The target is Stage 0 sporulation protein M from Bacillaceae.

Target sequence: MWKEFLSSIGIGSVKVDTVLEKGQFTIGEVIEGKVVITGGKVPISIQSIMLQLVYQLEEVRDDSDFSSHEKEMDRLLMNIDREILPGETQNFPFEITLRKNHPVTEDNKQTFLRTTVIIPQSVDATDQDEIIIKG

Starting nanobody (VHH), numbered sequentially rather than by an antibody scheme: DVQLVESGGGLVQPGGSLRLSCAASESLASLGRMAWYRQGPGEQRELVAVILSKGYTQYADSVKGRFTISRDNAKNMVYLLMSNLRPEDTAVYYCNRRRREPWGQGTQVTVSS

Co-folded model of the target and the binder:
């Protein structure tokens, strides 16, 4: 079981941690987890949670230069419309299926699950987790 | 710039064990994944083991079951425990995040009968 870590994005905002049961998945598998949101110092209204499955390719260019290419492979938007009180923790379960064409993880091919908590009155809160995709 | 300093290499007989260490100049939590690479004589650098920020690991087939990568975020240390060493494990070992990041000097592991 992975150890949970809370990601902090700023003072006075909520804290977001996306919790997965495991860090390695097979193409076609359902990724199950939950987004854990912990209130900051003031009540915050949460509009929605966006989860993005992102593929990143790193390539060596001529003259020892590197380039990075990023593609959104899938997304899930969850409408929430809830208030989070200071010190309160709320959990939002989710599922995302890995598509058949999702690239297998290699040294230069990485997959991230990005979580964005959309907050109308403030900067959005974010989390990002690398996951490993097997064929 | 993140500085990564490898240590713990040496000469060992086949079947022996070594523990390599990598000291990071910044918080490992903010660095994310960490990895060990190796480069044998006349060979290209190859990925040996990966550990994600939340502790999940992956290994090259050639070392699976014999090598263990670990991290101690509180001490900013990454480790590679190598057991049942073979002559083909002889290489300079490097810790890094990815191939495109600057390389340290590495630490030499020599497995000799």
């Amino acid at each position: 079981m992975w150890k949970e870590f809370l990601s902090s994005i700023g003072i006075g905002s909520v804290k977001v941690d996306t919790v997965l049961e495991k860090g390695q998945f097979t193409i076609g598998e359902v990724i199950e987890g939950k987004v854990v949101i912990t209130g900051g110092k003031v009540p915050i209204s949460i509009q929605s949670i966006m989860l993005q499955l992102v593929y990143q390719l790193e390539e060596v260019r001529d003259d020892s230069d590197f380039s990075s290419h990023e593609k959104e492979m899938d997304r899930l938007l969850m409408n929430i419309d809830r208030e989070i009180l200071p010190g309160e923790t709320q959990n939002f379960p989710f599922e995302i299926t890995l598509r058949k064409n999702h690239p297998v993880t290699e040294d230069n091919k990485q997959t991230f699950l990005r979580t964005t908590v959309i907050i109308p009155q403030s900067v959005d809160a974010t989390d990002q987790d690398e996951i490993i995709i097997k064929g | 710039d993140v500085q990564l300093v490898e240590s713990g290499g040496g000469l060992v007989q086949p079947g022996g064990s070594l523990r390599l260490s990598c000291a990071a100049s910044e918080s490992l939590a903010s660095l994310g994944r960490m990895a060990w690479y190796r480069q044998g004589p006349g060979e290209q650098r190859e990925l040996v083991a990966v550990i994600l920020s939340k502790g999940y690991t992956q290994y090259a087939d050639s070392v699976k079951g014999r090598f263990t990568i670990s991290r101690d975020n509180a001490k900013n240390m990454v480790y590679l425990l190598m057991s049942n060493l073979r002559p083909e494990d002889t290489a300079v070992y490097y810790c890094n995040r990815r191939r495109r990041e600057p390389w340290g000097q590495g630490t030499q592991v020599t497995v000799s009968s």

However plausible they appear, the structures and binding effects described here are computed predictions, not measurements.

## Step 1: leucine 52 to phenylalanine

L52F, in the binder's CDR2, ranks lower than the starting design. The mutation exchanges a branched aliphatic side chain for a larger aromatic one. Neither sequence settles into a reliable pose on the target, so the decline cannot be traced to a particular contact. The starting design remains the parent.

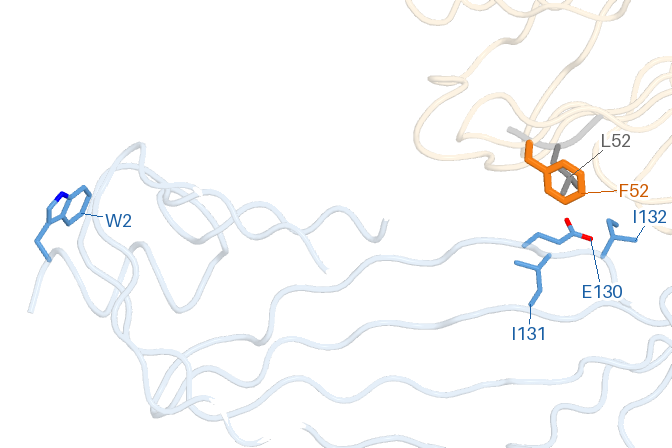
L52F near target W2, E130, I131 and I132, with the old side chain in gray, the new one in orange and target residues in blue. Only one of the repeated predictions is pictured each time, with dashes for its possible hydrogen bonds; a bond that most other predictions lack is treated as absent in the text.

## Step 2: tyrosine 56 to arginine

Y56R, also in CDR2, underperforms the parent in silico. An aromatic ring gives way to a flexible, positively charged side chain, but the binder's placement is uncertain both before and after, leaving no contacts to interpret. Y56 is kept.

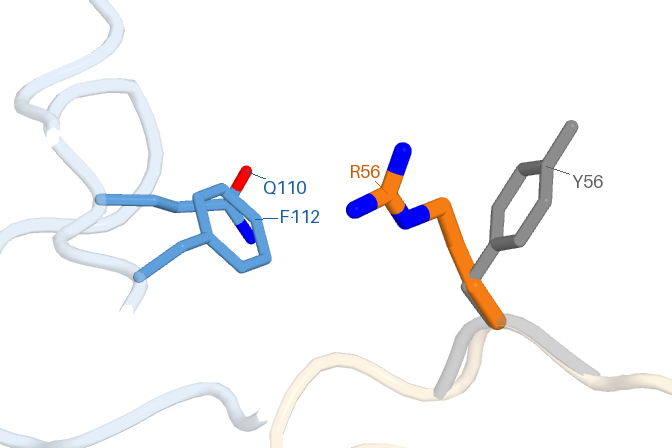
Y56R with target Q110 and F112, the old binder superimposed on the new pose.

## Step 3: two mutations in CDR2

With Y56F/Q58A the modelled interface improves, and the double mutant becomes the parent. A credible pose now emerges, in which binder F56 rests against the target loop formed by E21, K22 and G23, while binder A58 only grazes target Q24 and I132.

A phenyl ring plausibly suits this loop, since glycine leaves the backbone accessible and the neighbouring glutamate and lysine offer aliphatic stems. Shortening residue 58 may also make room for the approach. Because the mutations arrive together, neither can be credited alone.

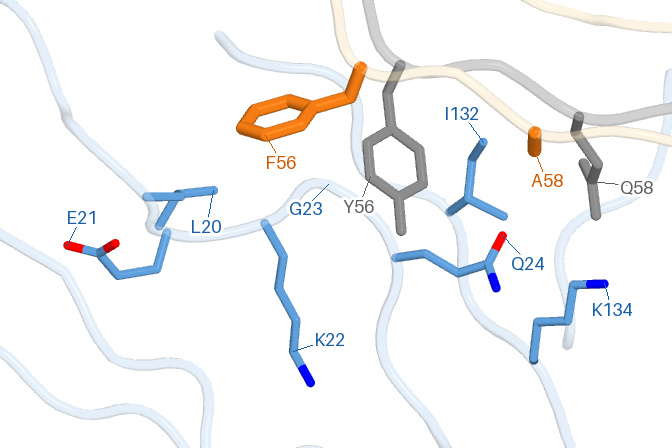
Y56F/Q58A with target residues L20 to Q24, I132 and K134.

## Step 4: threonine 57 to aspartate

T57D is predicted to be tolerated, ranking about level with the parent. Although this CDR2 position lies between the two just mutated, neither threonine nor aspartate makes a persistent contact with the target, which probably explains why the added charge matters so little. The mutation is not carried forward.

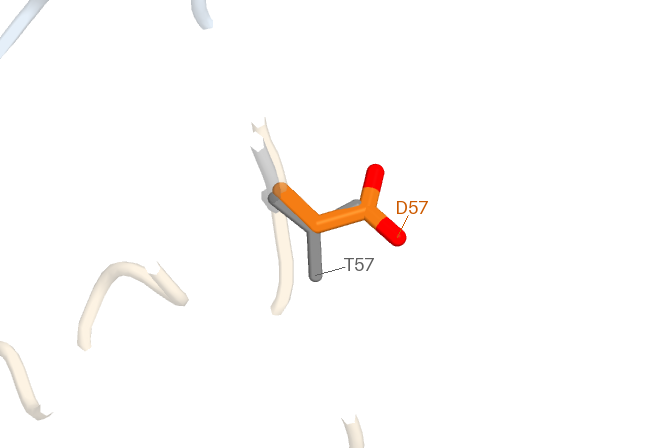
T57D, with no target residue near enough to be drawn.

## Step 5: two arginines in CDR3

R98M/R100K ranks lower than the parent. In the parent, binder R98 forms a salt bridge with target E58 and both packs against and hydrogen-bonds to Q110, while binder R100 lies against target E58 and F66. The mutant has no dependable pose.

Methionine retains much of arginine's length without its charge or hydrogen-bond donors, and lysine retains the charge without the flat guanidinium group. Either loss could contribute, and both arginines stay.

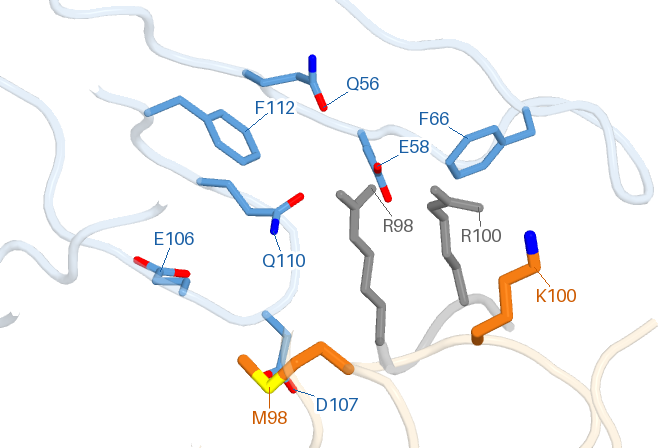
R98M/R100K among target residues including E58, F66, D107 and Q110.

## Step 6: leucine 52 to glutamate

The modelled interface deteriorates sharply with L52E. The parent's L52 packs against E130 and I132 on target strands, whereas the mutant cannot be placed with confidence. Glutamate would remove a hydrophobic partner for I132 and bring a negative charge close to E130, a likely source of repulsion. Leucine is retained.

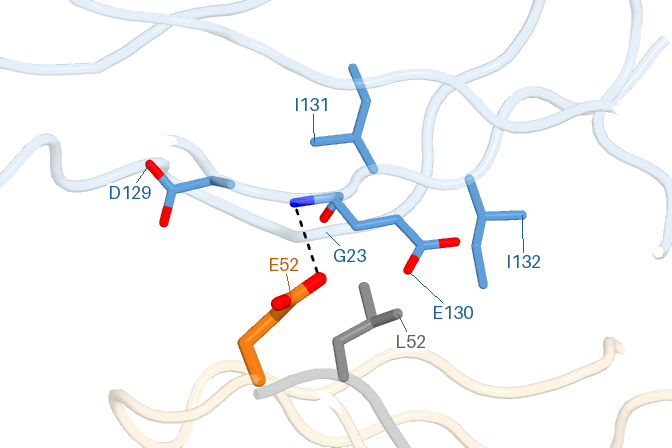
L52E beside target G23, D129, E130, I131 and I132.

## Step 7: positions 52 and 100

L52I/R100F, spanning CDR2 and CDR3, is predicted to be severely damaging. With no reliable pose remaining, neither the packing of L52 on target E130 and I132 nor that of R100 on target E58 and F66 can be recovered.

Isoleucine is as hydrophobic as leucine but branches closer to the backbone, which may alter the fit. Phenylalanine could in principle pair with F66, yet offers no charge to complement E58. The two effects cannot be separated, and the parent is unchanged.

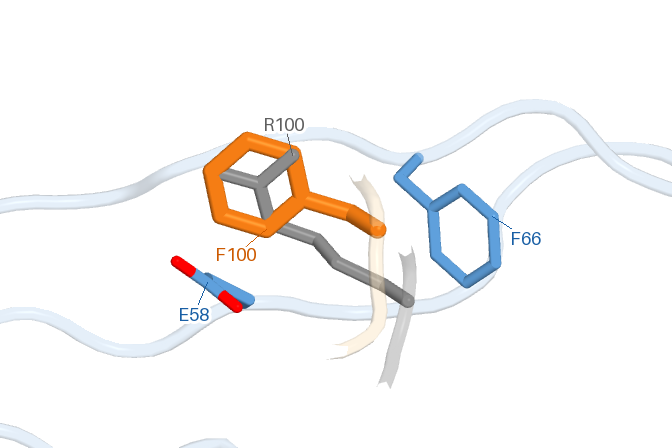
The R100F mutation of this pair, with target E58 and F66.

## Step 8: arginine 33 to threonine

R33T, in CDR1, outperforms the parent in silico and is carried forward. Binder R33 forms a salt bridge with target E130, and threonine replaces this with a hydrogen bond while still packing against the same residue.

The surrounding contacts also rearrange. Binder R98 gives up its salt bridge to target E58 and its hydrogen bond to Q110, and instead forms salt bridges with D107 and E130. Binder L52 additionally reaches target G23. One interpretation is that the shorter side chain leaves room for R98 to sit between two carboxylates, so that giving up one salt bridge permits a better overall arrangement.

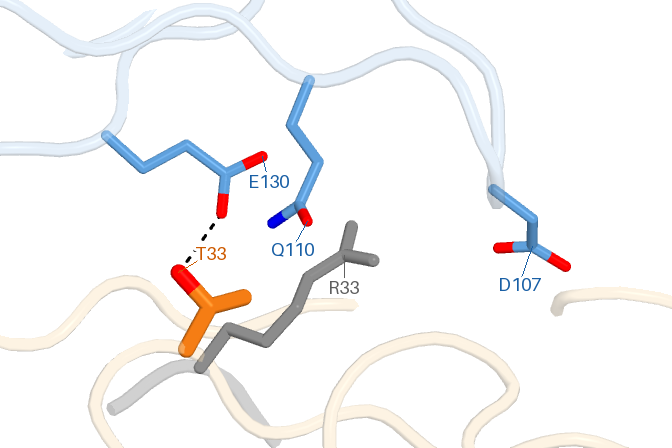
R33T with target D107, Q110 and E130.

## Step 9: glutamate 101 to serine

E101S is predicted to be advantageous and joins the parent. Neither side chain at this CDR3 position engages the target consistently, but the adjacent binder R100 gains a hydrogen bond to target Q110. The benefit therefore appears indirect. Removing a negative charge may free the neighbouring arginines from a competing partner, or lessen repulsion from an acidic target surface.

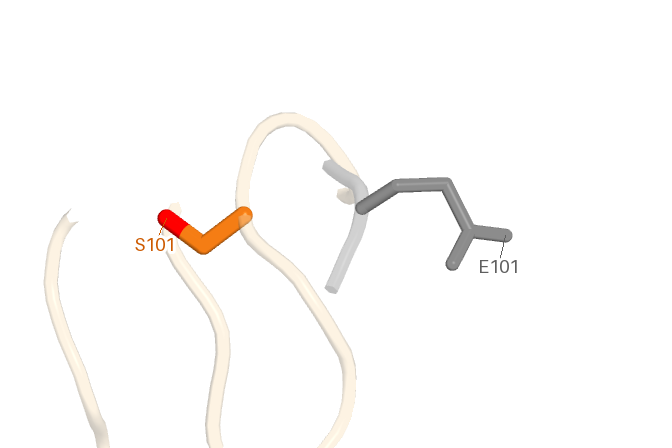
E101S, with the old binder superimposed on the new pose and no target residue within drawing range.

## Step 10: glycines at positions 56 and 98

F56G/R98G ranks far below the parent and yields no trustworthy pose. It removes both the CDR2 ring that covers target E21 to G23 and the CDR3 arginine that bridges target D107 and E130 while packing on Q110. Glycine can replace none of these side-chain interactions and may also loosen the loops. How the loss divides between the positions is unresolved, and both mutations are discarded.

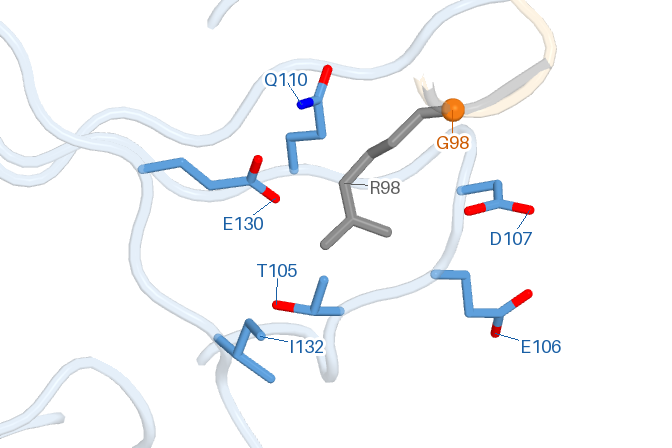
The R98G mutation of this pair, superimposed on the parent's pose, near target residues including D107, Q110 and E130.

## Step 11: arginine 99 to glutamine

Under R99Q the modelled interface deteriorates markedly. The parent's R99, in CDR3, packs against the target loop residue D107 and forms a salt bridge with it. Glutamine does neither, merely brushing target E58 and F66, and binder R100 loses its hydrogen bond to Q110. A neutral amide appears unable to anchor the loop as the longer, charged side chain does, so R99 remains.

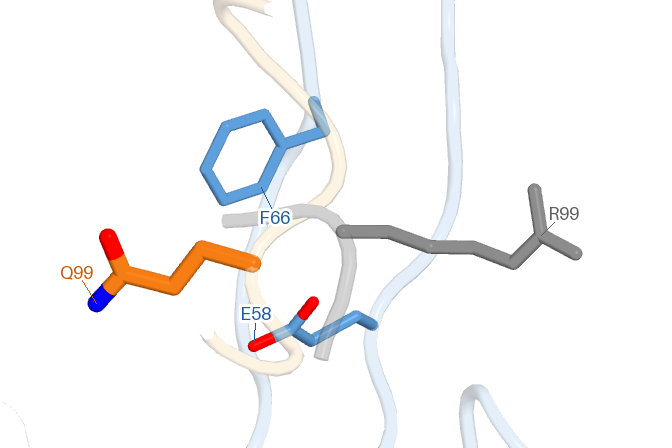
R99Q with target E58 and F66, the old binder superimposed on the new pose.

## Step 12: phenylalanine 56 to alanine

F56A underperforms the parent by a wide margin in silico and is not adopted. A methyl group presumably cannot cover target E21, K22 and G23 as the ring does, and the pose becomes uncertain. Because this mutation is made alone, it shows that the parent's predicted binding depends heavily on the side chain at position 56.

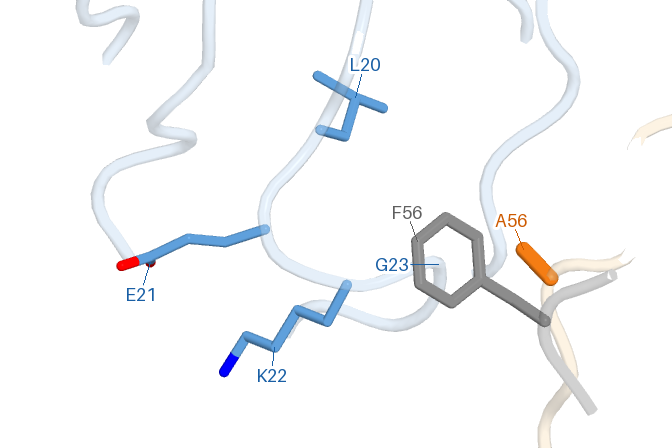
F56A beside target L20, E21, K22 and G23.

## Step 13: arginine 99 to asparagine

R99N is predicted to be strongly damaging. Asparagine still packs against target D107, but the salt bridge is gone. Taken with R99Q, this suggests that proximity to the aspartate is insufficient and that the position needs arginine's charge, perhaps along with its reach. The parent keeps R99.

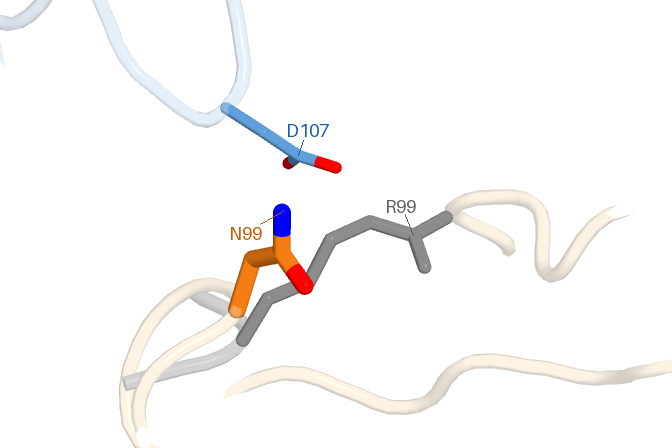
R99N with target D107.

## Step 14: arginine 98 to tyrosine

R98Y ranks much lower than the parent and is set aside. Binder R98 pairs with both target D107 and E130 and lies against Q110, while the tyrosine variant adopts no well-defined pose. Tyrosine supplies bulk and a hydroxyl group but cannot offset two negative charges. The need for a cation is an inference, though it also fits the methionine and glycine double mutants.

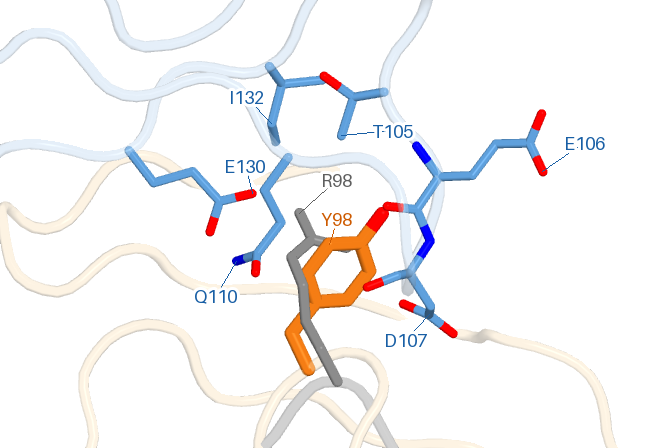
R98Y superimposed on the parent's pose, near target residues including D107, Q110 and E130.

## Step 15: phenylalanine 56 to tryptophan

With F56W the modelled interface deteriorates substantially, and phenylalanine is retained. Tryptophan lies against the same target residues, E21, K22 and G23. Elsewhere, binder T33 gains packing on target E130 and framework L47 on target D107, while binder K54 loses its packing on target D129. These contacts do not readily explain so large a decline, although the bigger ring may shift the binder into a less favorable position.

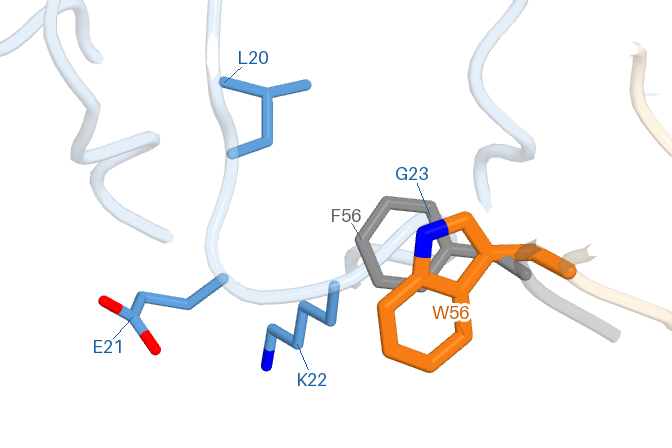
F56W beside target L20, E21, K22 and G23.

## The resulting design

The best design is R33T/Y56F/Q58A/E101S, assembled in steps 3, 8 and 9. It ranks far above the starting nanobody, and its interface is predicted with moderate confidence.

Final sequence: DVQLVESGGGLVQPGGSLRLSCAASESLASLGTMAWYRQGPGEQRELVAVILSKGFTAYADSVKGRFTISRDNAKNMVYLLMSNLRPEDTAVYYCNRRRRSPWGQGTQVTVSS

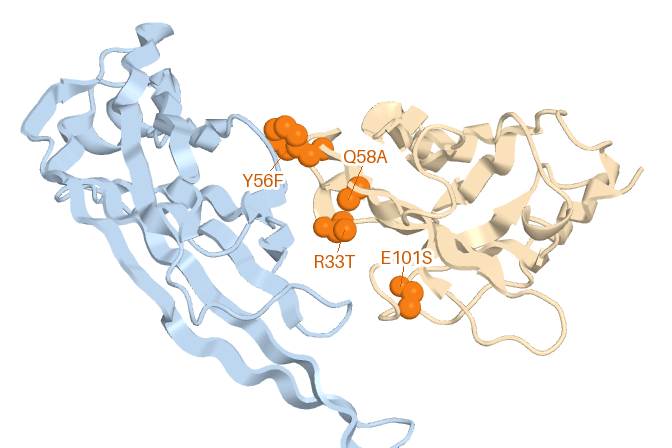
The final complex, with the target in pale blue, the binder in pale orange and the side chains that differ from the start as orange spheres.

## What the target asks of a binder

The predictions favor positive charge placed precisely against a largely acidic surface. In CDR3, binder R98 bridges target D107 and E130, R99 pairs with D107, and R100 forms a salt bridge with E58 and a hydrogen bond to Q110. Single mutations support arginine at 98 and 99, whereas R100 is altered only in combination. Two further contributors are never mutated: binder K54 forms salt bridges with target D17, D127 and D129 and a hydrogen bond to the T18 backbone, and framework Y37 hydrogen-bonds to D107.

The nonpolar contacts appear to demand a close fit. The models prefer phenylalanine at binder position 56, over the target's E21 to G23 loop, and leucine at 52, against G23, E130 and I132. At position 33, a small hydrogen-bonding threonine is favored over another arginine beside target E130, and serine is preferred to glutamate at 101.

The predictions argue against neutral replacements for R98 or R99, an acidic or aromatic residue at 52, and a much smaller or larger side chain at 56. Negative charge is tolerated at position 57, which makes no lasting contact with the target.